Interviewer: The binder covers a largely helical surface, with hydrophobic patches among charged residues, on a helix-hairpin-helix domain-containing protein from Cyanophyceae.

The target sequence is: MQGFDDLLELVLARLDRPTARQGGLDEDLCRQVTAVLDRLRAHCRIIDLPNVGPVIAGVLRSLGCATPADLIGCDAIDLYQRLCRQRGGRQDPCVLDVFLSIERFLAGEEPRPWWAYSQERRRRFPNL

The starting minibinder, with 88 residues and three helices, is: SSSFSSSDEEASALIRELREGIRLLRAIMENEELIEISEEIAKELIEVMRKLLEQVESPENREEIIRMLEELYDILEELKARRRRRRQ

This is the structural model for those sequences.
Amino acid sequence: MQGFDDLLELVLARLDRPTARQGGLDEDLCRQVTAVLDRLRAHCRIIDLPNVGPVIAGVLRSLGCATPADLIGCDAIDLYQRLCRQRGGRQDPCVLDVFLSIERFLAGEEPRPWWAYSQERRRRFPNL
Amino acid sequence: SSSFSSSDEEASALIRELREGIRLLRAIMENEELIEISEEIAKELIEVMRKLLEQVESPENREEIIRMLEELYDILEELKARRRRRRQ
């Protein structure tokens, strides 16, 4: 499919308005959406997330996060605080930087190395 | 009249799941062993989103689907480029 045809399709879609469907969306479409998302989720591993190696993957599993889908919408400071409670004390603040990178990536930002988040972490959470 | 917007609420829920799916696709596409699978999934996502766009009335939901399609087309072109480089 050509890039011009894709662009034209999107321009026309912004101008068009479909007829509303009575009773909601087509059931076969909803099943098709679910099927493709389930297939996608089946291929996702925690280790595939940015900045996640075996140590961090183990940490995330101990917090009950078995797949990347378990982390969508997560709050990085909440994860860090839960880890601190689980481990009985303050943890390395760089772990929070990794959690921030995961939170931001799953929210739609391009992946960045974990150290790119250290300045923001120190600004937002100066008492860590 | 009282049943208006029920398809828009259902669509909003699917749109949220599909947006999360795009984030997961970006995660797995970084794994070079999954480039072909990532491309197949991107194509399937495009197909379901085109169909969804035919059924969604809300301007806000329609715009979000269009933005997601733009991102998926970019993802698909990136995956095709990676496959070409790998074959060379």

How do they meet?

Designer: The binder's first two helices cover target Leu25, Val33, Val36 and Leu40, and the third lies against target Leu10 and Arg14. Every structure and outcome here is computed rather than measured.

Interviewer: What does L24I/K51L/L53A/E63K do to the binder?

Designer: Leu24, in helix 1, touches target Leu40, Cys44, Pro68 and Ile72. Lys51 meets target Leu29 and Gln32, Leu53 grazes target Ala13, and Glu63 pairs with target Arg14. This variant is predicted to bind worse. Ile24 loses Pro68 and Ile72, and the links to Gln32 and Arg14 disappear. Any of these losses could matter.

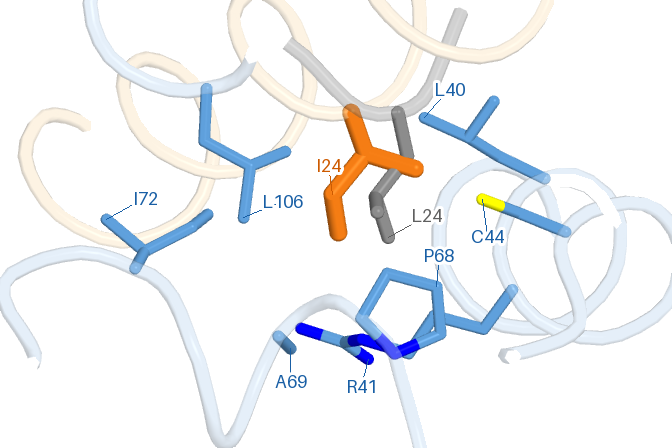
L24I near target Leu40, Cys44, Pro68 and Ile72, with the old side chain gray, the new one orange and target residues blue. Each close-up shows one of several predicted models, with close polar atoms joined by dashes; the text follows the consensus of the predictions, so the two can differ.

Interviewer: And L24E alone, at that same hydrophobic patch?

Designer: Predicted binding stays about level with the start. Glu24 keeps target Leu40 and forms a salt bridge with target Arg41, perhaps offsetting the lost packing. Leucine stays.

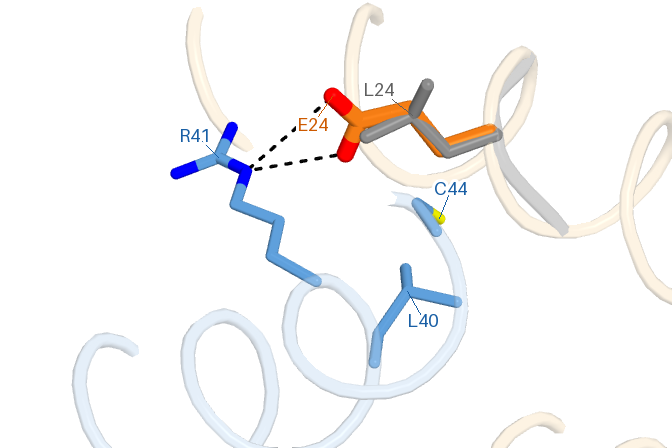
L24E near target Leu40, Arg41 and Cys44, with the old binder overlaid on the new pose.

Interviewer: What about E30Q?

Designer: Glu30, in helix 1, has no steady target contact. The variant is predicted to bind better and becomes the best design so far. Gln30 only brushes target Asp48, Phe105 and Pro111, so the benefit may come from removing a negative charge near Asp48.

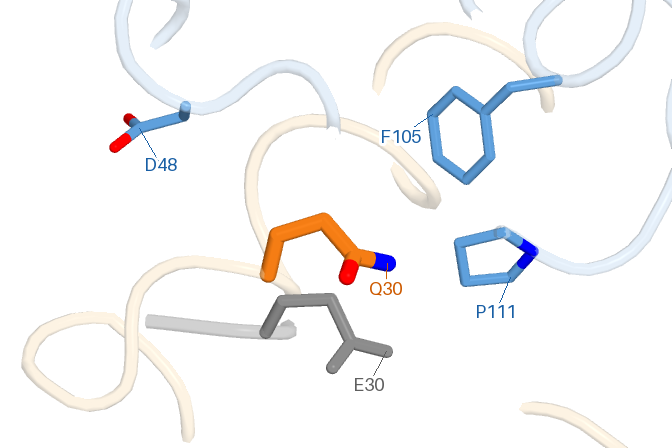
E30Q beside target Asp48, Phe105 and Pro111.

Interviewer: Building on that, N31H/L34K/E40D/I41L?

Designer: In the binder's loop, Asn31 grazes target Arg45 and Asp48, and Leu34 touches target His43. In helix 2, Glu40 pairs with target Arg39 and Ile41 meets target Leu40. The prediction is worse binding. His31 and Leu41 gain contacts, but Lys34 and Asp40 lose theirs. Aspartate may be too short to reach Arg39.

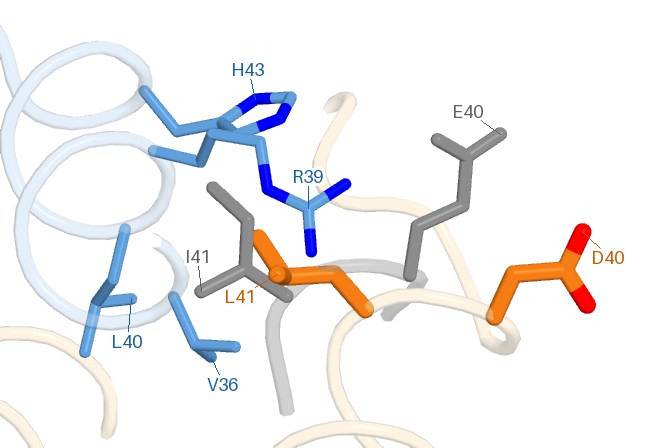
I41L and E40D near target Arg39, Leu40 and His43.

Interviewer: How does K51H/E57H/R62Q/L69Q fare?

Designer: Lys51 hydrogen-bonds to target Gln32, Glu57 to target Arg21's backbone, and Arg62 to target Ala13's, while Leu69 touches target Leu10. Predicted binding hardly moves, so nothing is kept. All these contacts fade or vanish, suggesting they contribute little.

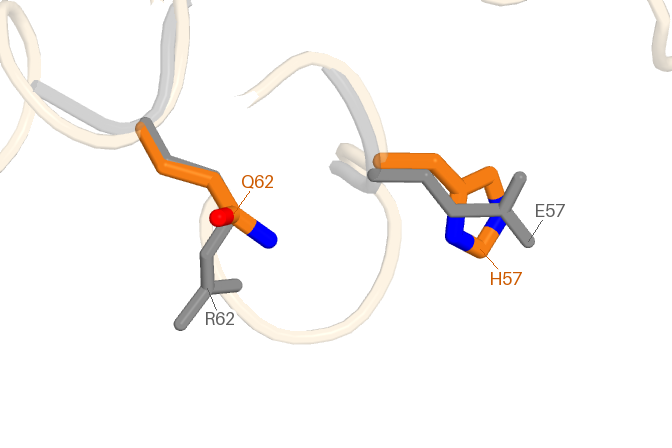
E57H and R62Q, with the old binder overlaid on the new pose.

Interviewer: And I37F?

Designer: Ile37, in helix 2, rests against target His43. The variant is expected to bind about as well and is set aside. The ring adds target Leu40, but binder Ile28 loses His43, possibly an even trade.

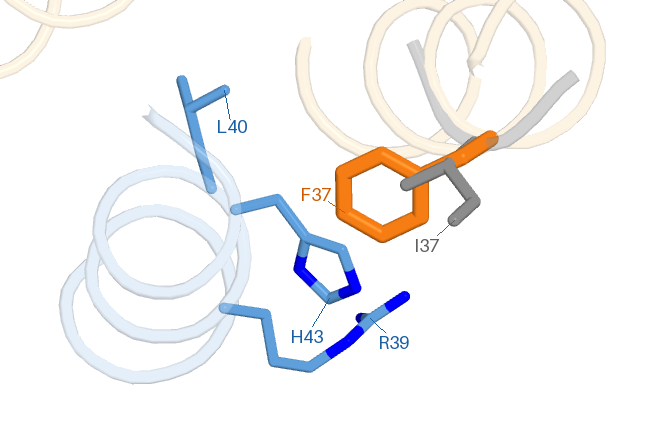
I37F beside target Arg39, Leu40 and His43.

Interviewer: What happens with E44F/E57I/R67H/Y73N?

Designer: Glu44 touches target Val36 and pairs with target Arg39, and Glu57 meets the target loop around Arg21. Arg67 grazes target Arg14, while Tyr73 contacts target Asp6, Glu9 and Leu10. This one is predicted to bind far worse. Phe44 keeps only Val36, and the others disengage. Losing a polar partner for Arg39 may hurt, though no substitution is isolated.

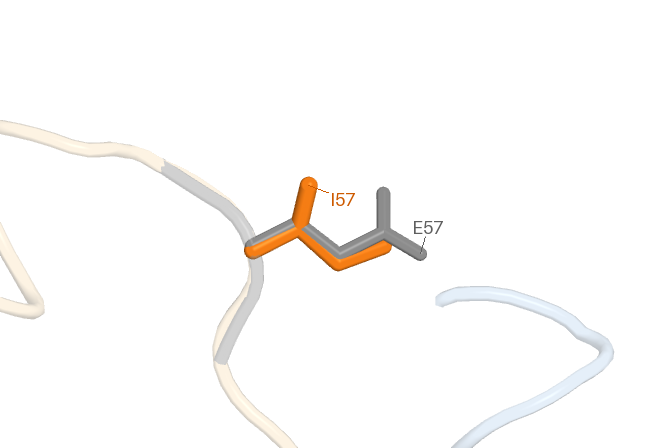
E57I, with the old binder overlaid on the new pose.

Interviewer: What about I28L/E44Q?

Designer: Ile28 sits against target Leu40, His43 and Cys44, and Glu44 has its salt bridge to target Arg39. The pair is predicted to bind better, making it the best design so far. Leu28 keeps the same partners, Gln44 hydrogen-bonds to Arg39, and binder Arg26 gains a hydrogen bond to target Glu109's backbone. Leucine favors helices and may seat helix 1 better, but the credit cannot be divided.

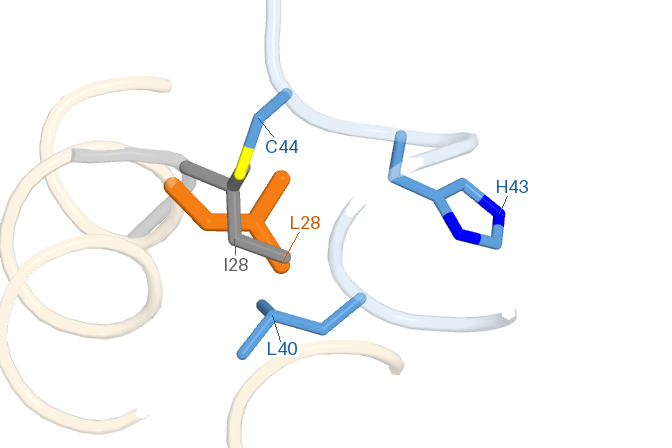
I28L against target Leu40, His43 and Cys44.

Interviewer: From there, Q55M/R67Y?

Designer: Gln55 touches target Arg21 and hydrogen-bonds to target Asp26's backbone, while Arg67 skims target Arg14. The prediction is essentially unchanged, and neither is kept. Met55 lies against target Arg21, Asp26 and Leu29, perhaps replacing the hydrogen bond with packing. Tyr67 finds no steady partner.

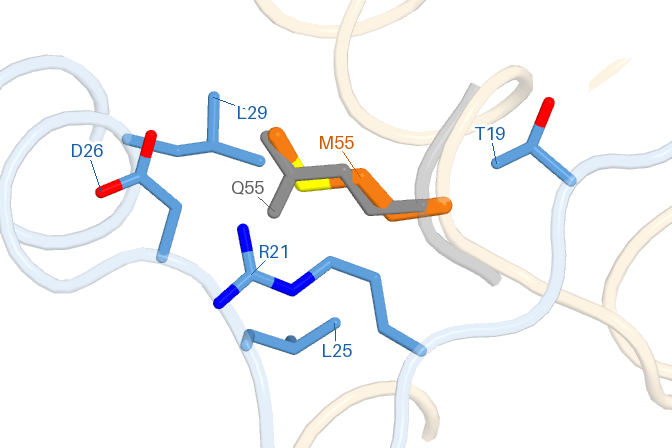
Q55M near target Arg21, Asp26 and Leu29.

Interviewer: And L14V/L25W, both in helix 1?

Designer: Leu14 lightly touches target Leu25, Cys30 and Val33, and the binder's own Leu25 meets target Leu40. Binding is predicted to be worse. Both new residues contact the target, but binder Leu24 loses Leu40 and binder Glu17 loses target Arg41. The bulky tryptophan may displace its neighbors.

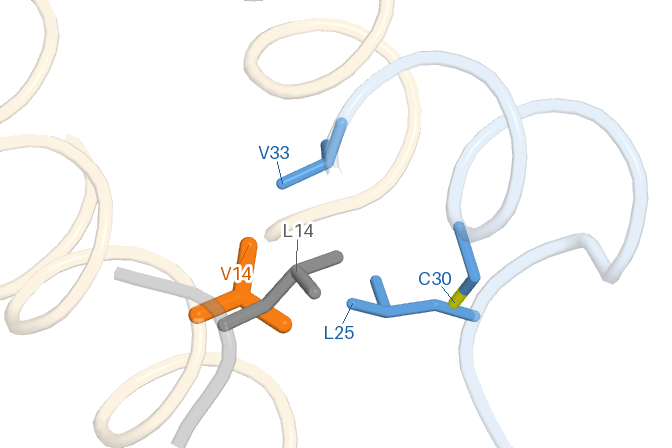
L14V near target Leu25, Cys30 and Val33.

Interviewer: What does S6R do?

Designer: Ser6, in the binder's opening loop, has no stable target contact. Predicted binding is similar, so serine stays. Arginine finds no partner either, which probably explains it.

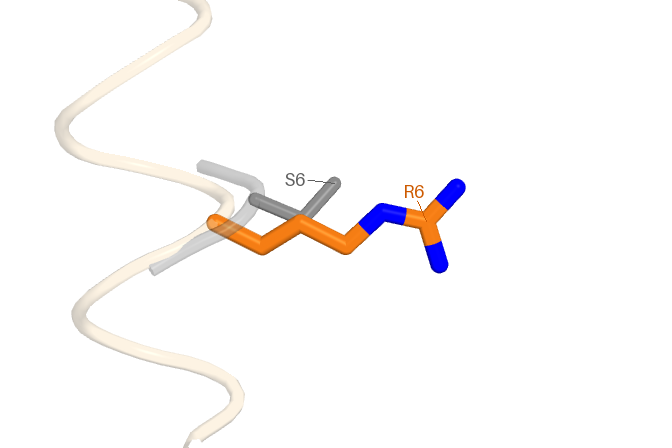
S6R on the binder, with no target residue close enough to draw.

Interviewer: How about S7R/A27V/I37F/S38K?

Designer: Ser7 grazes target Gly23 and Gly24, and Ala27 just reaches target Asp48, Leu49 and Phe105. Ile37 touches target His43, while Ser38 has no steady partner. The variant is predicted to bind far better and becomes the best design so far.

Arg7 hydrogen-bonds to the backbone of target Arg21 and Gly23 and leans on target Leu25. Val27 nestles among target Asp48, Leu49, Pro68 and Phe105. Phe37 adds target Arg39, and Lys38 stays free. Since I37F alone made little difference earlier, anchoring the loop and filling that hollow are plausible explanations, though neither is isolated.

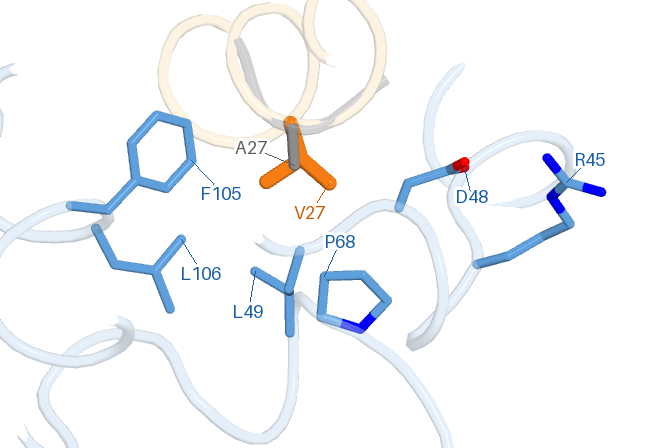
A27V among target Asp48, Leu49, Pro68 and Phe105.

Interviewer: On that design, S3P/Q44E?

Designer: Ser3 has no steady contact, and Gln44 meets target Val36 and Arg39. The variant is predicted to bind comparably and is dropped. Pro3 stays free and Glu44 restores the salt bridge, so Arg39 seems to accept a charged or neutral polar partner.

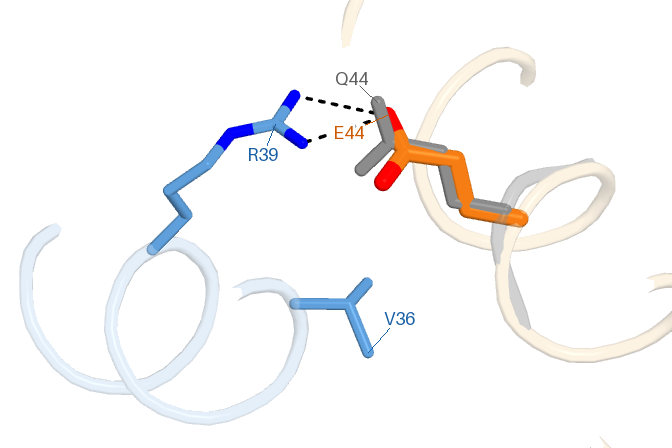
Q44E beside target Val36 and Arg39.

Interviewer: And R26H/F37L/L45I/L52W?

Designer: Arg26 hydrogen-bonds to the backbone of target Phe105 and Glu109. Phe37 covers target Arg39 and His43, Leu45 target Val36, and Leu52 target Leu25 and Leu29. Far worse binding is predicted. His26 loses the hydrogen bonds and Leu37 loses Arg39. Ile45 and Trp52 keep their partners, but binder Arg7 and Lys51 lose hydrogen bonds, so altered shapes may unsettle the wider interface.

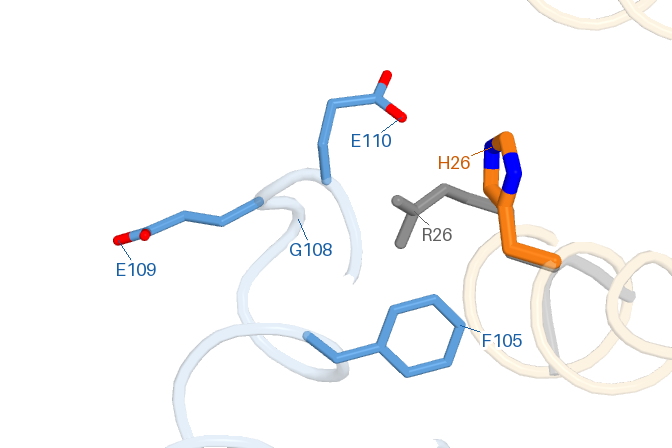
R26H near target Phe105, Gly108 and Glu109.

Interviewer: What about L14W/E70Q?

Designer: Leu14 now rests on target Leu25 and Val33, and Glu70 has no steady contact. Predicted binding holds level, so neither carries forward. Trp14 adds target Cys30 and Gln70 reaches target Phe4. There appears to be room at position 14, with little reward for filling it.

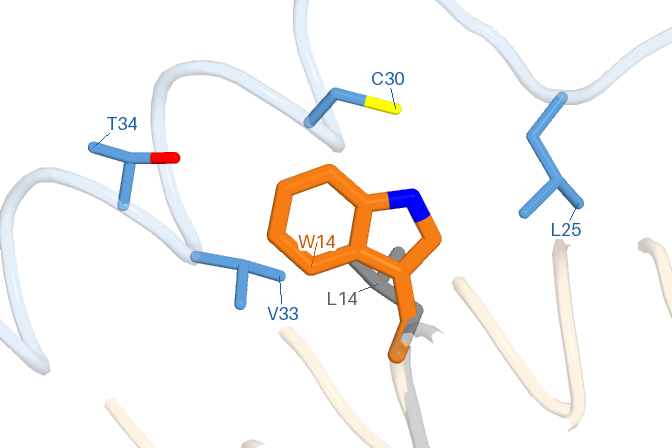
L14W near target Leu25, Cys30 and Val33.

Interviewer: And S3P by itself?

Designer: Ser3 still lacks a partner. There is no clear change in predicted binding, and serine remains. Pro3 touches target Gln22 while binder Arg26 loses target Phe105 and Gly108, a distant effect the contacts do not explain.

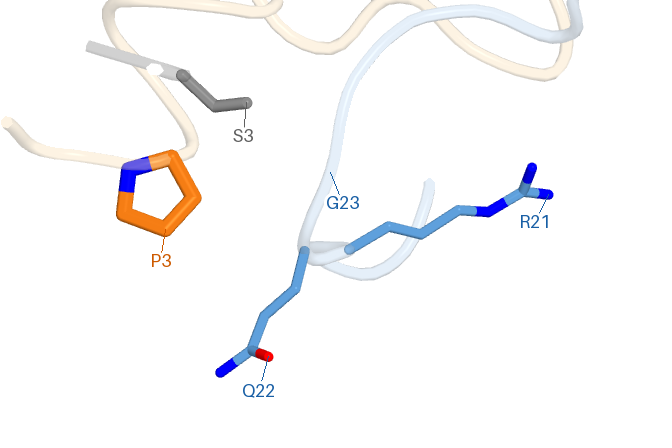
S3P near target Gln22, with the old binder overlaid on the new pose.

Interviewer: What does L45M do?

Designer: Leu45, in helix 2, lies on target Val36. The two designs are predicted to bind alike, so leucine stays. Methionine keeps that contact, probably doing the same hydrophobic job.

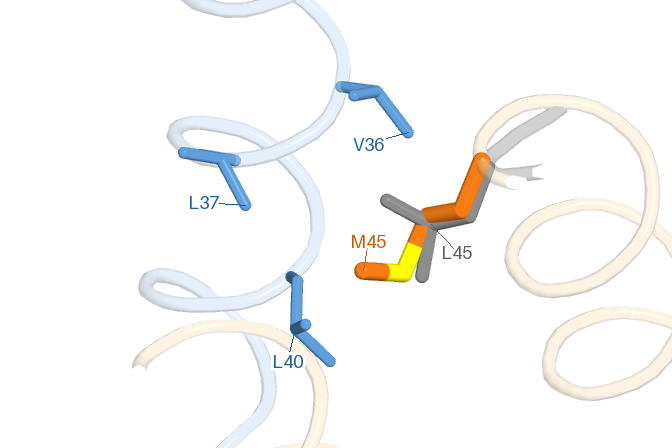
L45M near target Val36, Leu37 and Leu40.

Interviewer: How about L14M/L24E/E40Y/V48Y?

Designer: Leu14 touches target Leu25 and Val33, and Leu24 fills the patch around target Cys44 and Pro68. Glu40 pairs with target Arg39, and Val48 meets target Leu29, Gln32 and Val33. Expected binding is much the same, and none is kept. Met14 adds target Cys30, Tyr48 adds target Val36, and Tyr40 hydrogen-bonds to Arg39. Glu24 again trades packing for a salt bridge to target Arg41. Gains and losses may cancel.

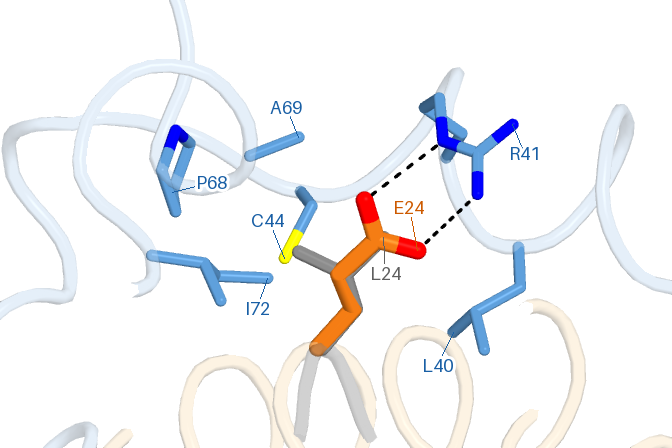
L24E near target Leu40, Arg41, Cys44 and Pro68.

Interviewer: And L14M/R26K?

Designer: Leu14 has those same partners, and Arg26 holds the target backbone at Phe105 and Glu109. Predicted binding barely shifts, so the variant is left behind. Met14 adds target Cys30, while Lys26 only brushes Phe105. Arginine's hydrogen bonds may be dispensable, or offset by new contacts elsewhere.

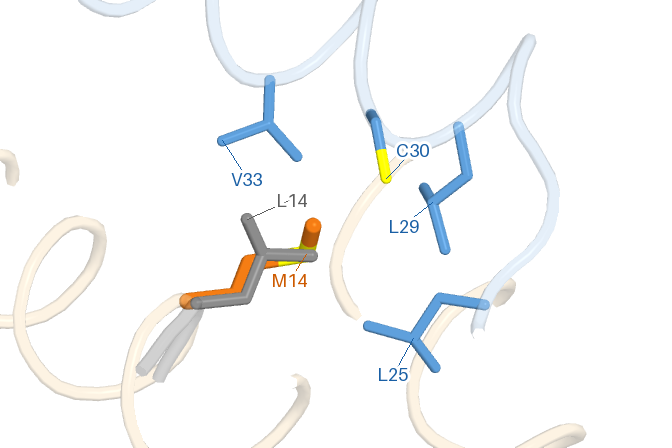
L14M near target Leu25, Cys30 and Val33.

Interviewer: Which design comes out best overall?

Designer: The one carrying S7R/A27V/I28L/E30Q/I37F/S38K/E44Q. It is predicted to bind far better than the start, with a confidently modelled interface.

Its sequence is: SSSFSSRDEEASALIRELREGIRLLRVLMQNEELIEFKEEIAKQLIEVMRKLLEQVESPENREEIIRMLEELYDILEELKARRRRRRQ

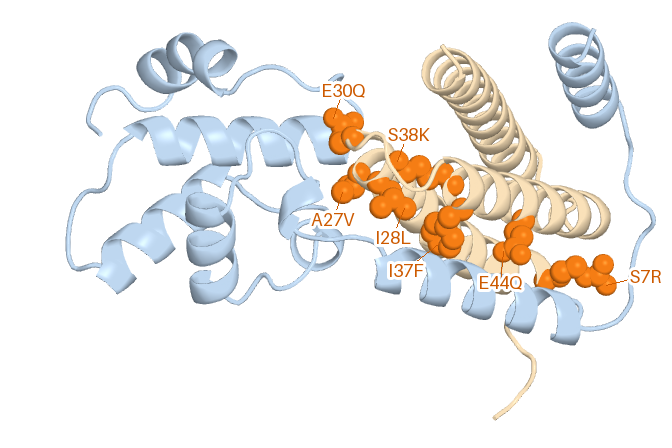
The final complex, with the target pale blue, the binder pale orange and substituted side chains as orange spheres.

Interviewer: So what does this target want from a binder?

Designer: The predictions favor a hydrophobic face on the first two helices; the third ends up without steady contacts. Binder Leu24, Leu25, Leu28 and Ile41 cover the area around target Leu40 and Cys44. Binder Leu14, Leu18, Leu45, Val48 and Leu52 cover the stretch from target Leu25 to Val36. Near target Asp48 and Phe105, a small hydrophobic residue at binder position 27 and neutral glutamine at 30 are favored.

At the edges, the predictions favor arginine at binder position 7 for the target's loop backbone, and long polar side chains at 40 and 44 for target Arg39. Binder positions 14 and 37 tolerate larger hydrophobic residues.

They argue against tryptophan at binder position 25 or 52, isoleucine at 24, histidine at 26, aspartate at 40 and phenylalanine at 44. Each of those comes with other substitutions, so the warnings are tentative, and only E30Q improves predicted binding in isolation.